The site on uncharacterized protein C21B10.02 from Schizosaccharomyces pombe posed a problem of polar recognition. Its helices and loops were rich in lysine, serine and glutamine and offered little hydrophobic surface. An antibody Fv binding there would have to displace water from polar groups and repay that cost through close fit, hydrogen bonds and charge pairing.

Target sequence: MSDEAYAAFLETANKPVPSYSGDSSQLPSKWLRSSKNMLEDPSFKTLAGKVKDEYFVSESDEKFHPICIDNIPDEFEEIDAKTFDPHQKYKKVIHAIEQSSGSKDIHYFSYEESSTKTVYYVLAHLNDNKWFGVATVGIYT

Starting Fv sequence: VH: QVQLQESGAGLVKPSETLSLTCGVAGGSISFIFWSWIRQPPGKGLEWIGEISFRGITYYNPSLKSRVTISVDTSKSQFSLKLSSVTAADTAVYYCARLGADGGSLLGFDYWGQGTLVTVSS VL: DIQMTQSPSILSASVGDRVTITCRASQSINYFLAWYQQKPGKAPTLVIYDATKLASGVPSRFSGTESGTEFTLTISSLQPDDFATYYCQQSYSKVLTFGQGTKLEIK

This is the structural model for those sequences.
């Protein structure tokens, strides 16, 4: 990795994870907060590039937002793969997480934030007990 | 332009450990899964297992008890050890890269040339 | 484990023929299927990925199809360079598996 590429990665990785910034995201920003240690990992930029054209489809399409966290928030419950992806539509996103993280230990979490919003995490469990993957939101009326 | 090269002993005695190394040139070892695949003479391909750049491994269940794959990112190398070998382990051994672009798997897009390992007394 | 079953095991054909090789998965693997060509004494080379997409440098006479758990590799006008053994391989699960191979021989 060149010094220039690493510096660009650090600039991206150290920025607050965006929410609402003009892209019509319905995912509250508090669920996009990443651990600072993980933001220095080149894996963030790699994952972002791999999922940039992928959308979680519900009543509103939502991007998959890279995230890395030390702990799963207590509000979230673990769900199985078929609860998140019953028709196997998001396997590209799963592969992107696997490749950028180097882990195939994929876990799915959900939190029903309101009667119409369910927040999802799709995260690889890393070998130092950190969590790396994506966040998104489903809109259901 | 990624290049892969297997190296190691071509003759191994029964019950001993087969040991091979794959050198990776012309690309990063990061963000890729690296595999060992073998082919007994005149037979089909068998996936042995893989390792990620973080050292996380996944193995063919039929071989799992005898297989160890390791990676040395500083040397751009990954290795295979197969313990307690028999004549059934005689094969050409390949290392290969599981390619990816975006979120798509490209298949094994780069292979080493292969090295024959014979298990014989 | 996901089993990949190829048919036929051996296919005899002439230059200029249209040939089709079939691979069936024991369960749904979505589009995560690759085809490889292997010539004697050489490593396999990637022909098709994502069930239908040509690998870099592969001639347009090669094509792949997907229908449920059945996948095909078709060569529209067989050339002398195409006589080889062909393998399918799934990458849907953590445990990767190959088909048993199809030997394409000169008639």
């Amino acid at each position: 990795m060149s010094d220039e590429a690493y510096a660009a990665f650090l600039e991206t990785a150290n920025k607050p994870v965006p929410s609402y910034s003009g892209d019509s995201s319905q995912l509250p920003s508090k669920w996009l907060r990443s651990s600072k240690n993980m933001l220095e990992d080149p894996s963030f930029k790699t994952l972002a590039g791999k999922v940039k054209d992928e959308y979680f489809v519900s009543e509103s399409d939502e991007k998959f937002h890279p995230i890395c966290i030390d702990n799963i928030p207590d509000e979230f419950e673990e769900i199985d793969a078929k609860t998140f992806d019953p028709h196997q539509k998001y396997k590209k996103v799963i592969h992107a997480i696997e490749q950028s993280s180097g882990s195939k230990d994929i876990h799915y979490f959900s939190y029903e934030e309101s009667s119409t919003k369910t927040v999802y995490y799709v995260l690889a469990h890393l070998n130092d007990n950190k969590w790396f993957g994506v966040a998104t939101v489903g809109i259901y009326t | 332009q990624v290049q892969l090269q297997e190296s190691g002993a071509g003759l191994v005695k029964p019950s001993e450990t087969l040991s091979l190394t794959c050198g990776v040139a012309g690309g990063s070892i990061s963000f890729i899964f690296w595999s060992w695949i073998r082919q007994p003479p005149g037979k089909g391909l068998e996936w042995i297992g893989e390792i990620s750049f973080r050292g996380i491994t996944y193995y063919n269940p039929s071989l799992k008890s005898r297989v160890t794959i390791s990676v040395d990112t500083s040397k751009s190398q990954f290795s295979l050890k197969l313990s307690s070998v028999t004549a059934a382990d005689t094969a050409v051994y390949y290392c290969a890269r599981l390619g990816a672009d975006g979120g798509s798997l490209l298949g094994f897009d780069y292979w080493g040339q292969g090295t024959l390992v014979t298990v014989s007394s | 484990d996901i089993q990949m079953t190829q048919s036929p095991s051996i296919l005899s054909a002439s230059v200029g023929d249209r040939v089709t090789i079939t691979c069936r998965a024991s369960q749904s693997i979505n589009y995560f299927l690759a085809w490889y060509q292997q010539k004697p004494g050489k490593a396999p080379t990637l022909v098709i990925y994502d069930a239908t997409k040509l690998a870099s440098g592969v001639p347009s006479r090669f094509s792949g199809t997907e229908s449920g758990t059945e996948f095909t590799l078709t060569i529209s006008s067989l050339q002398p360079d195409d006589f080889a053994t062909y393998y399918c391989q799934q990458s849907y699960s953590k445990v990767l598996t190959f088909g048993q191979g199809t030997k394409l021989e000169i008639k």

All structures and outcomes described here were predicted by a model, and none was measured. Numbering is sequential along each chain and follows no antibody scheme. Binder residues are marked heavy or light, and each step was compared with the best design so far.

## Step 1: heavy L105D and light N30D

Heavy L105D and light N30D were evaluated together, and the resulting Fv was predicted to bind about as tightly as the start. Heavy L105 had only grazed target H95 and Q99, whereas aspartate hydrogen-bonded to the histidine. Light D30 lost the asparagine's bond to the backbone of target Q88. Gain and loss may have cancelled, and neither mutation was kept.

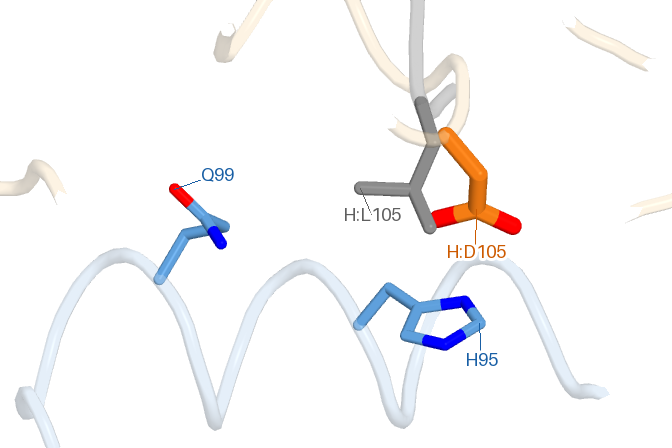
Heavy L105D beside target H95 and Q99, with the old side chain gray, the new one orange and target residues blue. The close-ups each come from a single predicted structure, whose polar contacts are dashed; the text goes by what most predictions agree on, which may be fewer bonds.

## Step 2: heavy F31G

With heavy F31G, predicted binding held steady. The phenylalanine, in the first heavy loop, had rested against target P42, S43 and S100, while glycine merely brushed target Q99. New light-chain contacts with target M1 and A5 may have compensated, or the ring may have contributed little. The starting design remained in place.

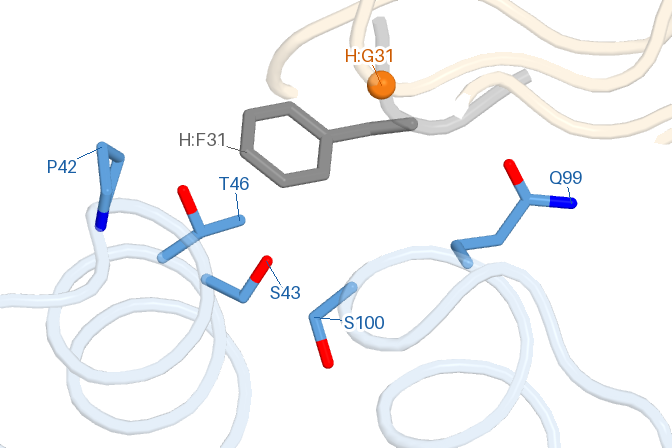
Heavy F31G with target P42, S43, T46, Q99 and S100.

## Step 3: heavy I56K

When the heavy I56K variant was assessed, it bound about as strongly as the start in the model. Isoleucine in the second heavy loop had lain against target S103 and N127, and lysine replaced that packing with a hydrogen bond to target N127. The exchange apparently brought no net benefit and was not retained.

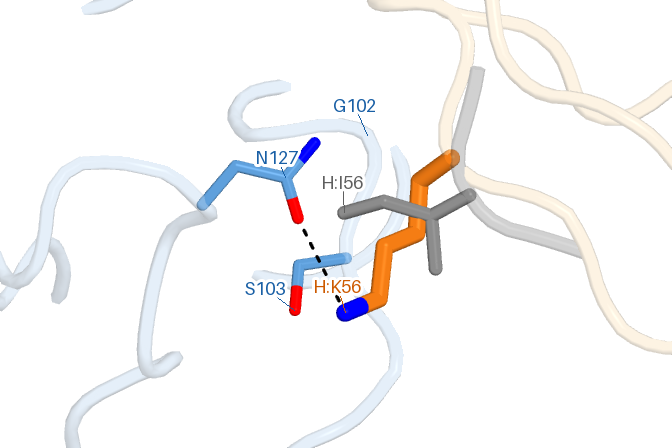
Heavy I56K with target G102, S103 and N127.

## Step 4: heavy I32Y and L106F

For predicted binding, heavy I32Y with heavy L106F was beneficial. The isoleucine had scarcely reached target Q99, the leucine had no stable target contact, and neither new ring acquired one. The contacts therefore did not explain the gain, although larger aromatics might have braced the first and third heavy loops. Both mutations were carried forward.

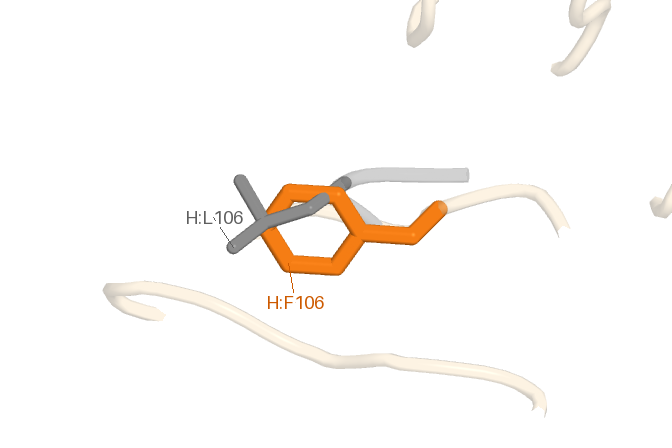
Heavy L106F, with no target residue near enough to be drawn.

## Step 5: heavy F31S and Y58N

The model suggested that heavy F31S with heavy Y58N left affinity lower than before. Serine gave up the phenylalanine's packing against target P42, S43, T46 and S100. Asparagine lost both the tyrosine's contact with target K104 and its hydrogen bond to that residue's backbone. Removing two rings at once probably cost too much contact surface, and the pair was dropped.

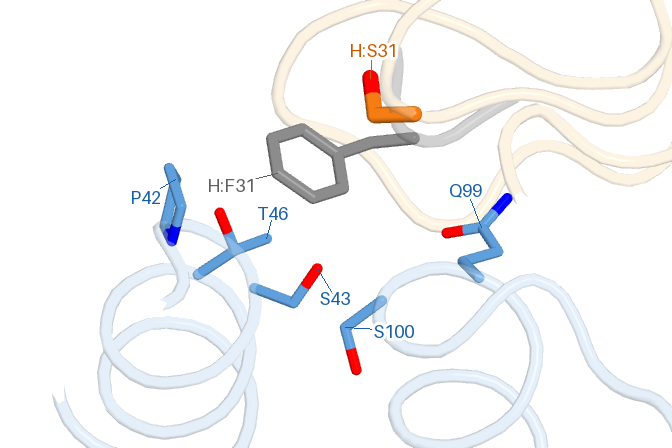
Heavy F31S with target P42, S43, T46, Q99 and S100.

## Step 6: heavy Y58N

Heavy Y58N was evaluated alone, and the Fv was predicted to bind about as tightly as the best design so far. The tyrosine's contacts with target K104 again disappeared, while the third heavy loop gained backbone hydrogen bonds to target H95. The preceding loss thus seemed to require heavy F31S, alone or in combination. Tyrosine was retained.

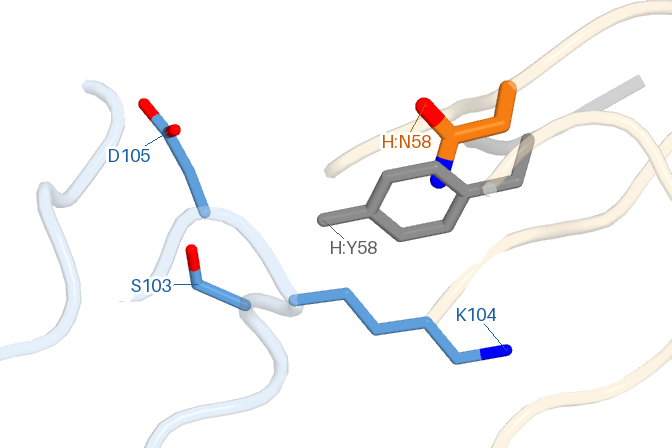
Heavy Y58N with target S103, K104 and D105.

## Step 7: heavy F33Q and light F32L

With heavy F33Q and light F32L, predicted binding weakened sharply. Heavy F33 had lain against target E98, G102 and K104, and light F32 against target K91 and H95. The variant could not be placed reliably on the target, so its contacts were unknown. One or both rings may have helped seat the Fv, and the pair was rejected.

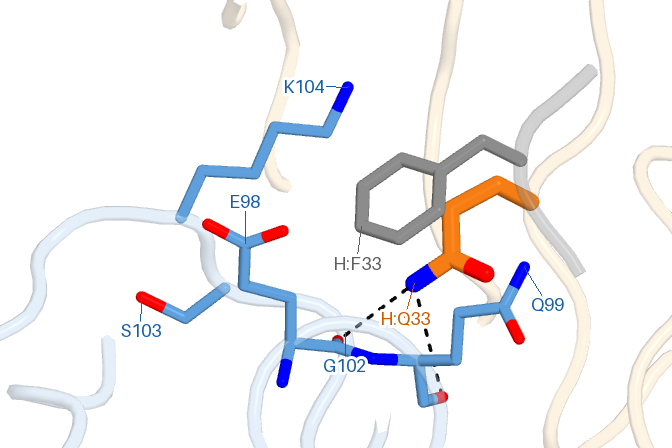
Heavy F33Q with target E98, Q99, G102, S103 and K104.

## Step 8: heavy I56R and L105S

The variant carrying heavy I56R and heavy L105S was computed to bind far less strongly than the best design so far. Arginine kept the isoleucine's packing and added a salt bridge to target D105 and hydrogen bonds to target N127 and the H125 backbone. Serine traded the leucine's contact with target H95 for a backbone bond to target Q99. The new polar bonds may not have repaid the cost of shedding water. Neither mutation was kept.

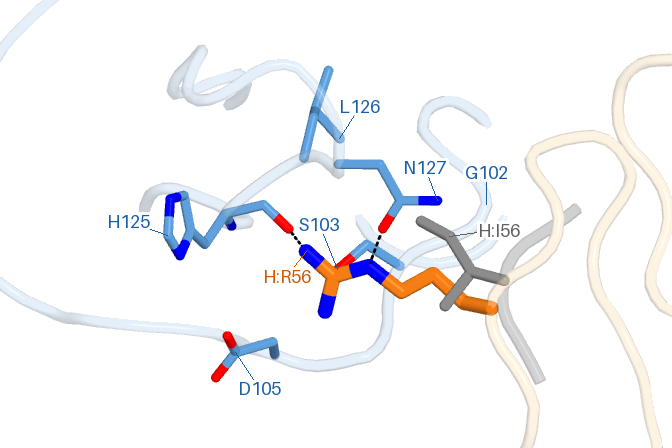
Heavy I56R with target S103, D105, H125, L126 and N127.

## Step 9: heavy F31G and light Y31G

For modelled binding, heavy F31G with light Y31G was harmful. The heavy-chain glycine vacated the patch around target P42 and S43, while the light-chain change swapped a marginal contact with target K92 for one with K91. Since heavy F31G had been tolerated in the start, the cost may have come from loosening two loops together. The pair was set aside.

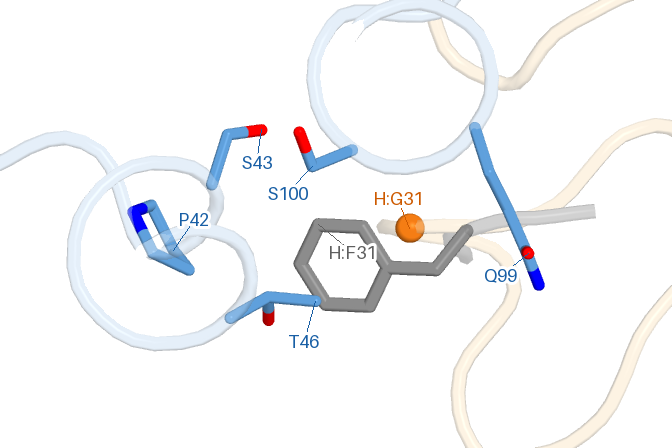
Heavy F31G beside target P42, S43, T46, Q99 and S100.

## Step 10: heavy I56R and light Y31G

The model suggested that heavy I56R with light Y31G lowered affinity. Arginine hydrogen-bonded to target N127 and the H125 backbone, but nearby heavy R54 lost its hold on target S101 and L126. Light G31, like the tyrosine, hardly reached the target. The arginine may have disturbed its neighbour, although this pair could not isolate the cause. Both mutations were discarded.

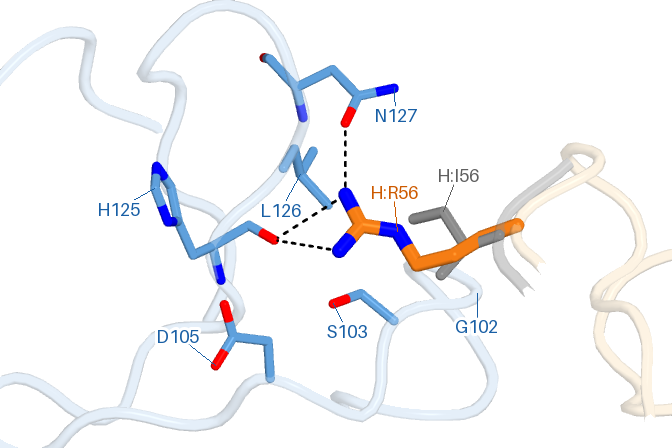
Heavy I56R near target S103, D105, H125, L126 and N127.

## Step 11: heavy A100D

Heavy A100D was evaluated next and gave a predicted binder about as tight as the best design so far. Alanine in the third heavy loop had just reached target Q99, whereas aspartate settled against it and formed a salt bridge with target K50. An exposed ion pair often gains little over separately hydrated charges, which may explain the result. Alanine stayed.

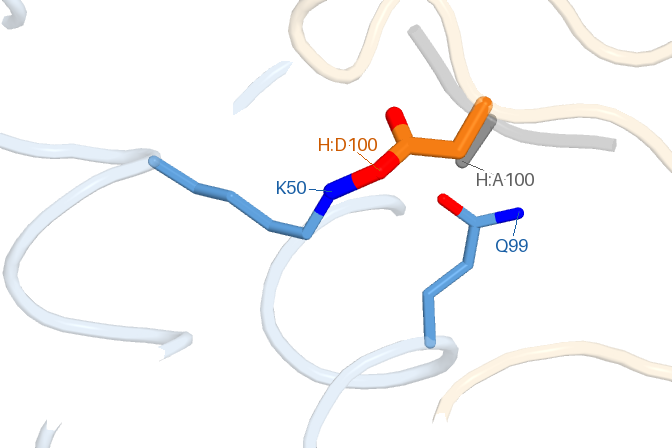
Heavy A100D with target K50 and Q99.

## Step 12: heavy G102D and G107K

With heavy G102D and heavy G107K, predicted binding improved. Neither position held a stable target contact before or after. Elsewhere, heavy F106 came to rest on target E98, the heavy A100 backbone bonded to target Q99, and heavy Y58 bonded to the backbone of target D105. Replacing flexible glycines may have favored a better-fitting shape of the third heavy loop. Both mutations were carried forward.

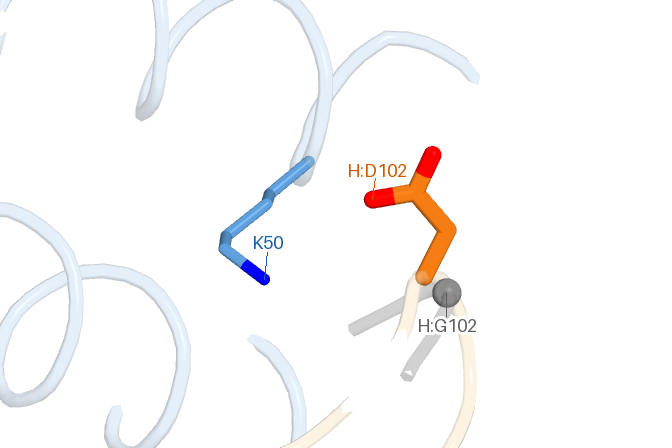
Heavy G102D with target K50.

## Step 13: light Y31G and F32E

The variant with light Y31G and light F32E was computed to bind more strongly than the best design so far, and replaced it. Glycine lost the tyrosine's faint contact with target K92. Glutamate gave up the phenylalanine's packing against target K91 but stayed against target H95 and added a hydrogen bond to it, while the light N30 backbone bonded to target K91. An acid plausibly suited this lysine-rich helix, though neither mutation was tested alone.

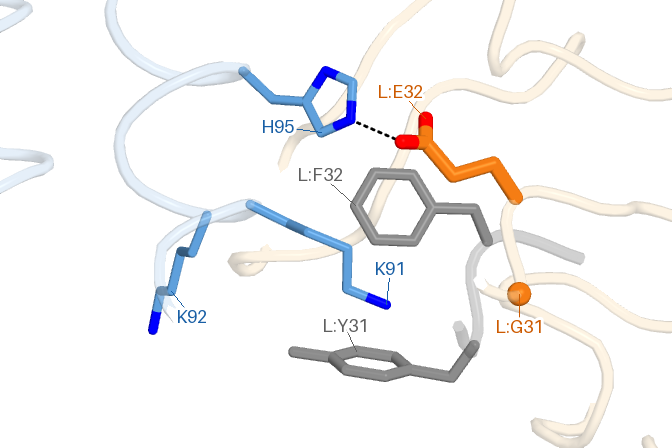
Light F32E and Y31G with target K91, K92 and H95.

## Step 14: light N30V and K94W

For predicted binding, light N30V with light K94W was detrimental. Valine preserved packing against target Q88 and the backbone bond to target K91, but could not make the asparagine's side-chain hydrogen bond to the glutamine. Tryptophan, in the third light loop, lost the lysine's salt bridge to target D105 and only skimmed target K104. The loss of polar partners was a likely cause, and the pair was rejected.

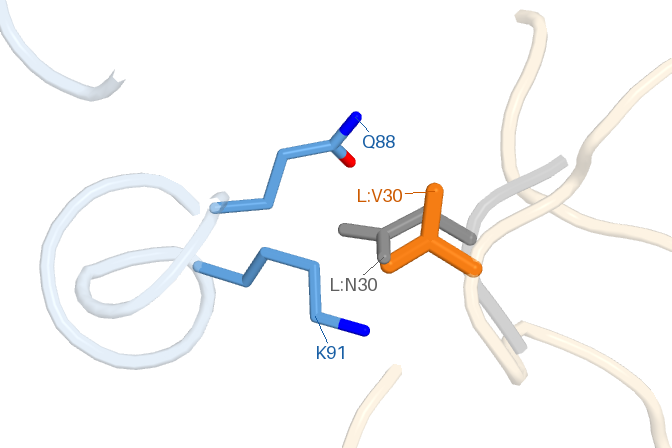
Light N30V with target Q88 and K91.

## Step 15: heavy F31G and I56R

According to the model, heavy F31G with heavy I56R left affinity lower than before. Glycine kept the backbone bond to target Q99 but lost the ring's packing. Arginine reached beyond the isoleucine's partners to pair with target D105, while light K94 lost its own bridge to that aspartate and heavy R54 released target L126 and N127. Competition among the basic side chains may have contributed. Neither mutation was kept.

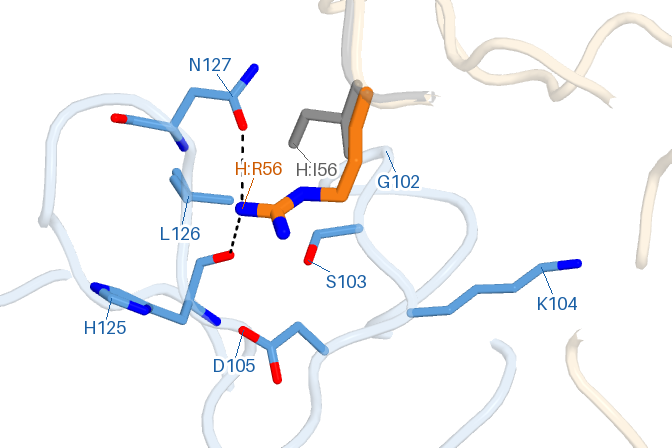
Heavy I56R with target S103, K104, D105, H125, L126 and N127.

## Step 16: heavy I56R and light N30D

Heavy I56R was evaluated with light N30D, and the result was a looser predicted binder than the best design so far. Arginine bonded to the backbone of target H125 and L126, and heavy R54 again lost contact with target L126 and N127. Light D30 stayed against target Q88 without the asparagine's hydrogen bond. Losses alongside different partners made heavy I56R the likelier cause, and the pair was dropped.

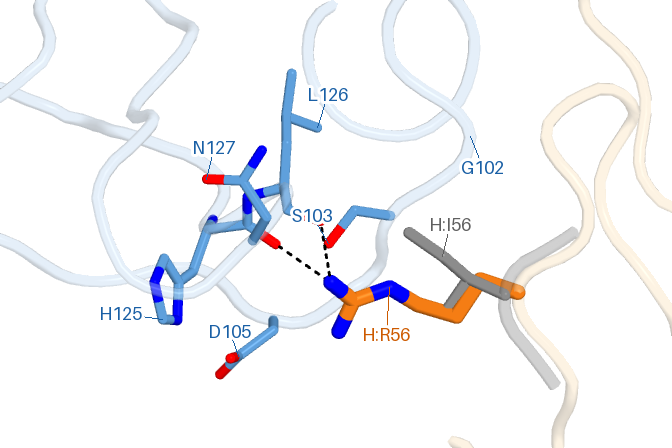
Heavy I56R beside target S103, D105, H125, L126 and N127.

## Step 17: heavy F31G and light N30D

With heavy F31G and light N30D, predicted binding stayed about level. Glycine again surrendered the ring's packing while keeping the backbone bond to target Q99, and aspartate preserved the asparagine's hydrogen bonds to target Q88 and K91. The pair was not adopted, but its tolerance further implicated heavy I56R in the two preceding steps.

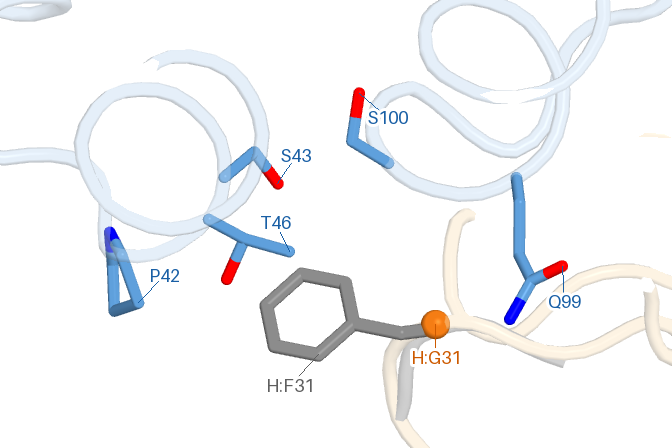
Heavy F31G near target P42, S43, T46, Q99 and S100.

## Step 18: heavy F31G and R54L

The variant combining heavy F31G and heavy R54L bound far less strongly in the model than the best design so far. Glycine lost the same packing as before. Leucine touched target P28, W31 and L126, but forfeited the arginine's hydrogen bonds to target S43, N127 and the S101 backbone. Because heavy F31G had just been tolerated, the loss of this network was the more probable cause. The pair was discarded.

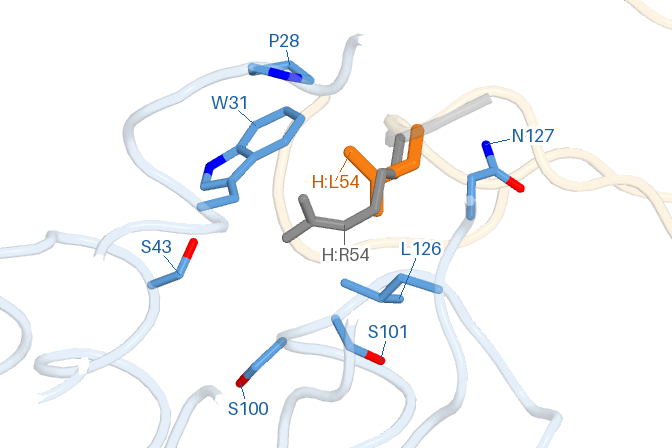
Heavy R54L with target P28, W31, S43, S101, L126 and N127.

## Step 19: heavy L105G

For predicted binding, heavy L105G was slightly beneficial, and it was kept. Leucine had leaned on target K91 and H95, whereas glycine only brushed the histidine. Reduced contact did not explain the gain, but removing the side chain may have eased the fit of the third heavy loop against the helix.

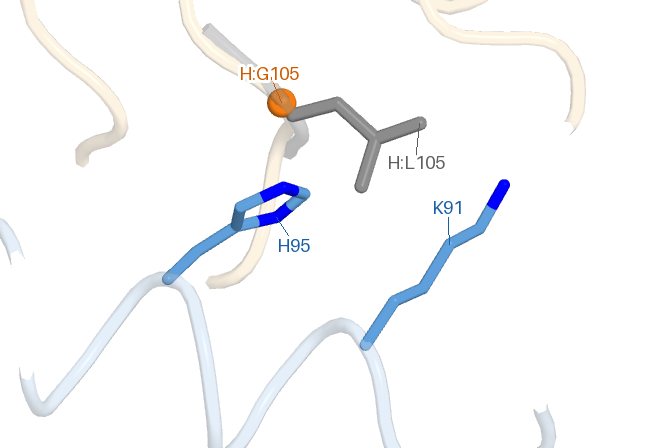
Heavy L105G with target K91 and H95.

## The resulting design and its interface

The best design overall came from step 19 and was predicted to bind far better than the start. It carried heavy I32Y, G102D, L105G, L106F and G107K, together with light Y31G and F32E.

Final Fv sequence: VH: QVQLQESGAGLVKPSETLSLTCGVAGGSISFYFWSWIRQPPGKGLEWIGEISFRGITYYNPSLKSRVTISVDTSKSQFSLKLSSVTAADTAVYYCARLGADDGSGFKFDYWGQGTLVTVSS VL: DIQMTQSPSILSASVGDRVTITCRASQSINGELAWYQQKPGKAPTLVIYDATKLASGVPSRFSGTESGTEFTLTISSLQPDDFATYYCQQSYSKVLTFGQGTKLEIK

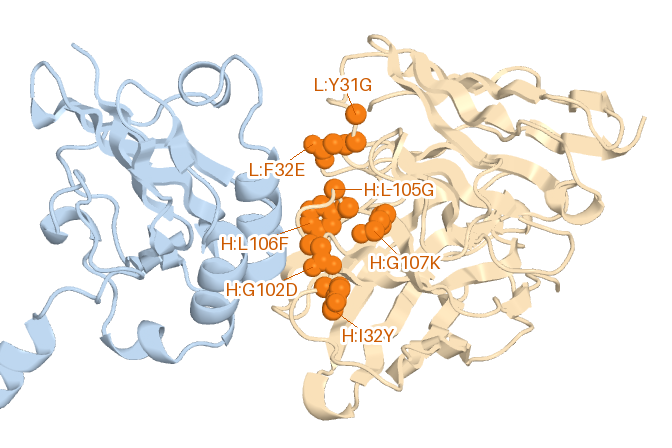
The whole final complex, with the target pale blue, the binder pale orange and side chains that differ from the start as orange spheres.

The predictions favored a binder that surrounded target residues S100 to K104 with aromatic surfaces and well-placed polar groups. Heavy F33, F53 and F106 supplied rings, heavy S52 bonded to the backbone of target G102, and heavy E50 paired with target K104, although heavy E50, S52 and F53 were never varied. Arginine at heavy 54 appeared especially valuable for linking target S43, S101 and N127, with a compact isoleucine nearby at heavy 56.

On the light chain, the favored combination placed a hydrogen-bonding side chain at position 30 beside target Q88, glycine and glutamate at 31 and 32 near target H95, and lysine at 94 opposite target D105. In the third heavy loop, the model preferred aspartate and lysine together over glycines at 102 and 107, and slightly preferred glycine to leucine at 105. The rings at heavy 31 and 58 could each be spared in some settings, but removing both lowered predicted affinity.

The predictions argued against arginine at heavy 56, leucine at heavy 54, the joint change of heavy F33 to glutamine and light F32 to leucine, and hydrophobic replacements at light 30 and 94, all on the evidence of paired mutations. An added salt bridge or hydrogen bond was a poor guide by itself, and the favored designs preserved the polar network around heavy R54.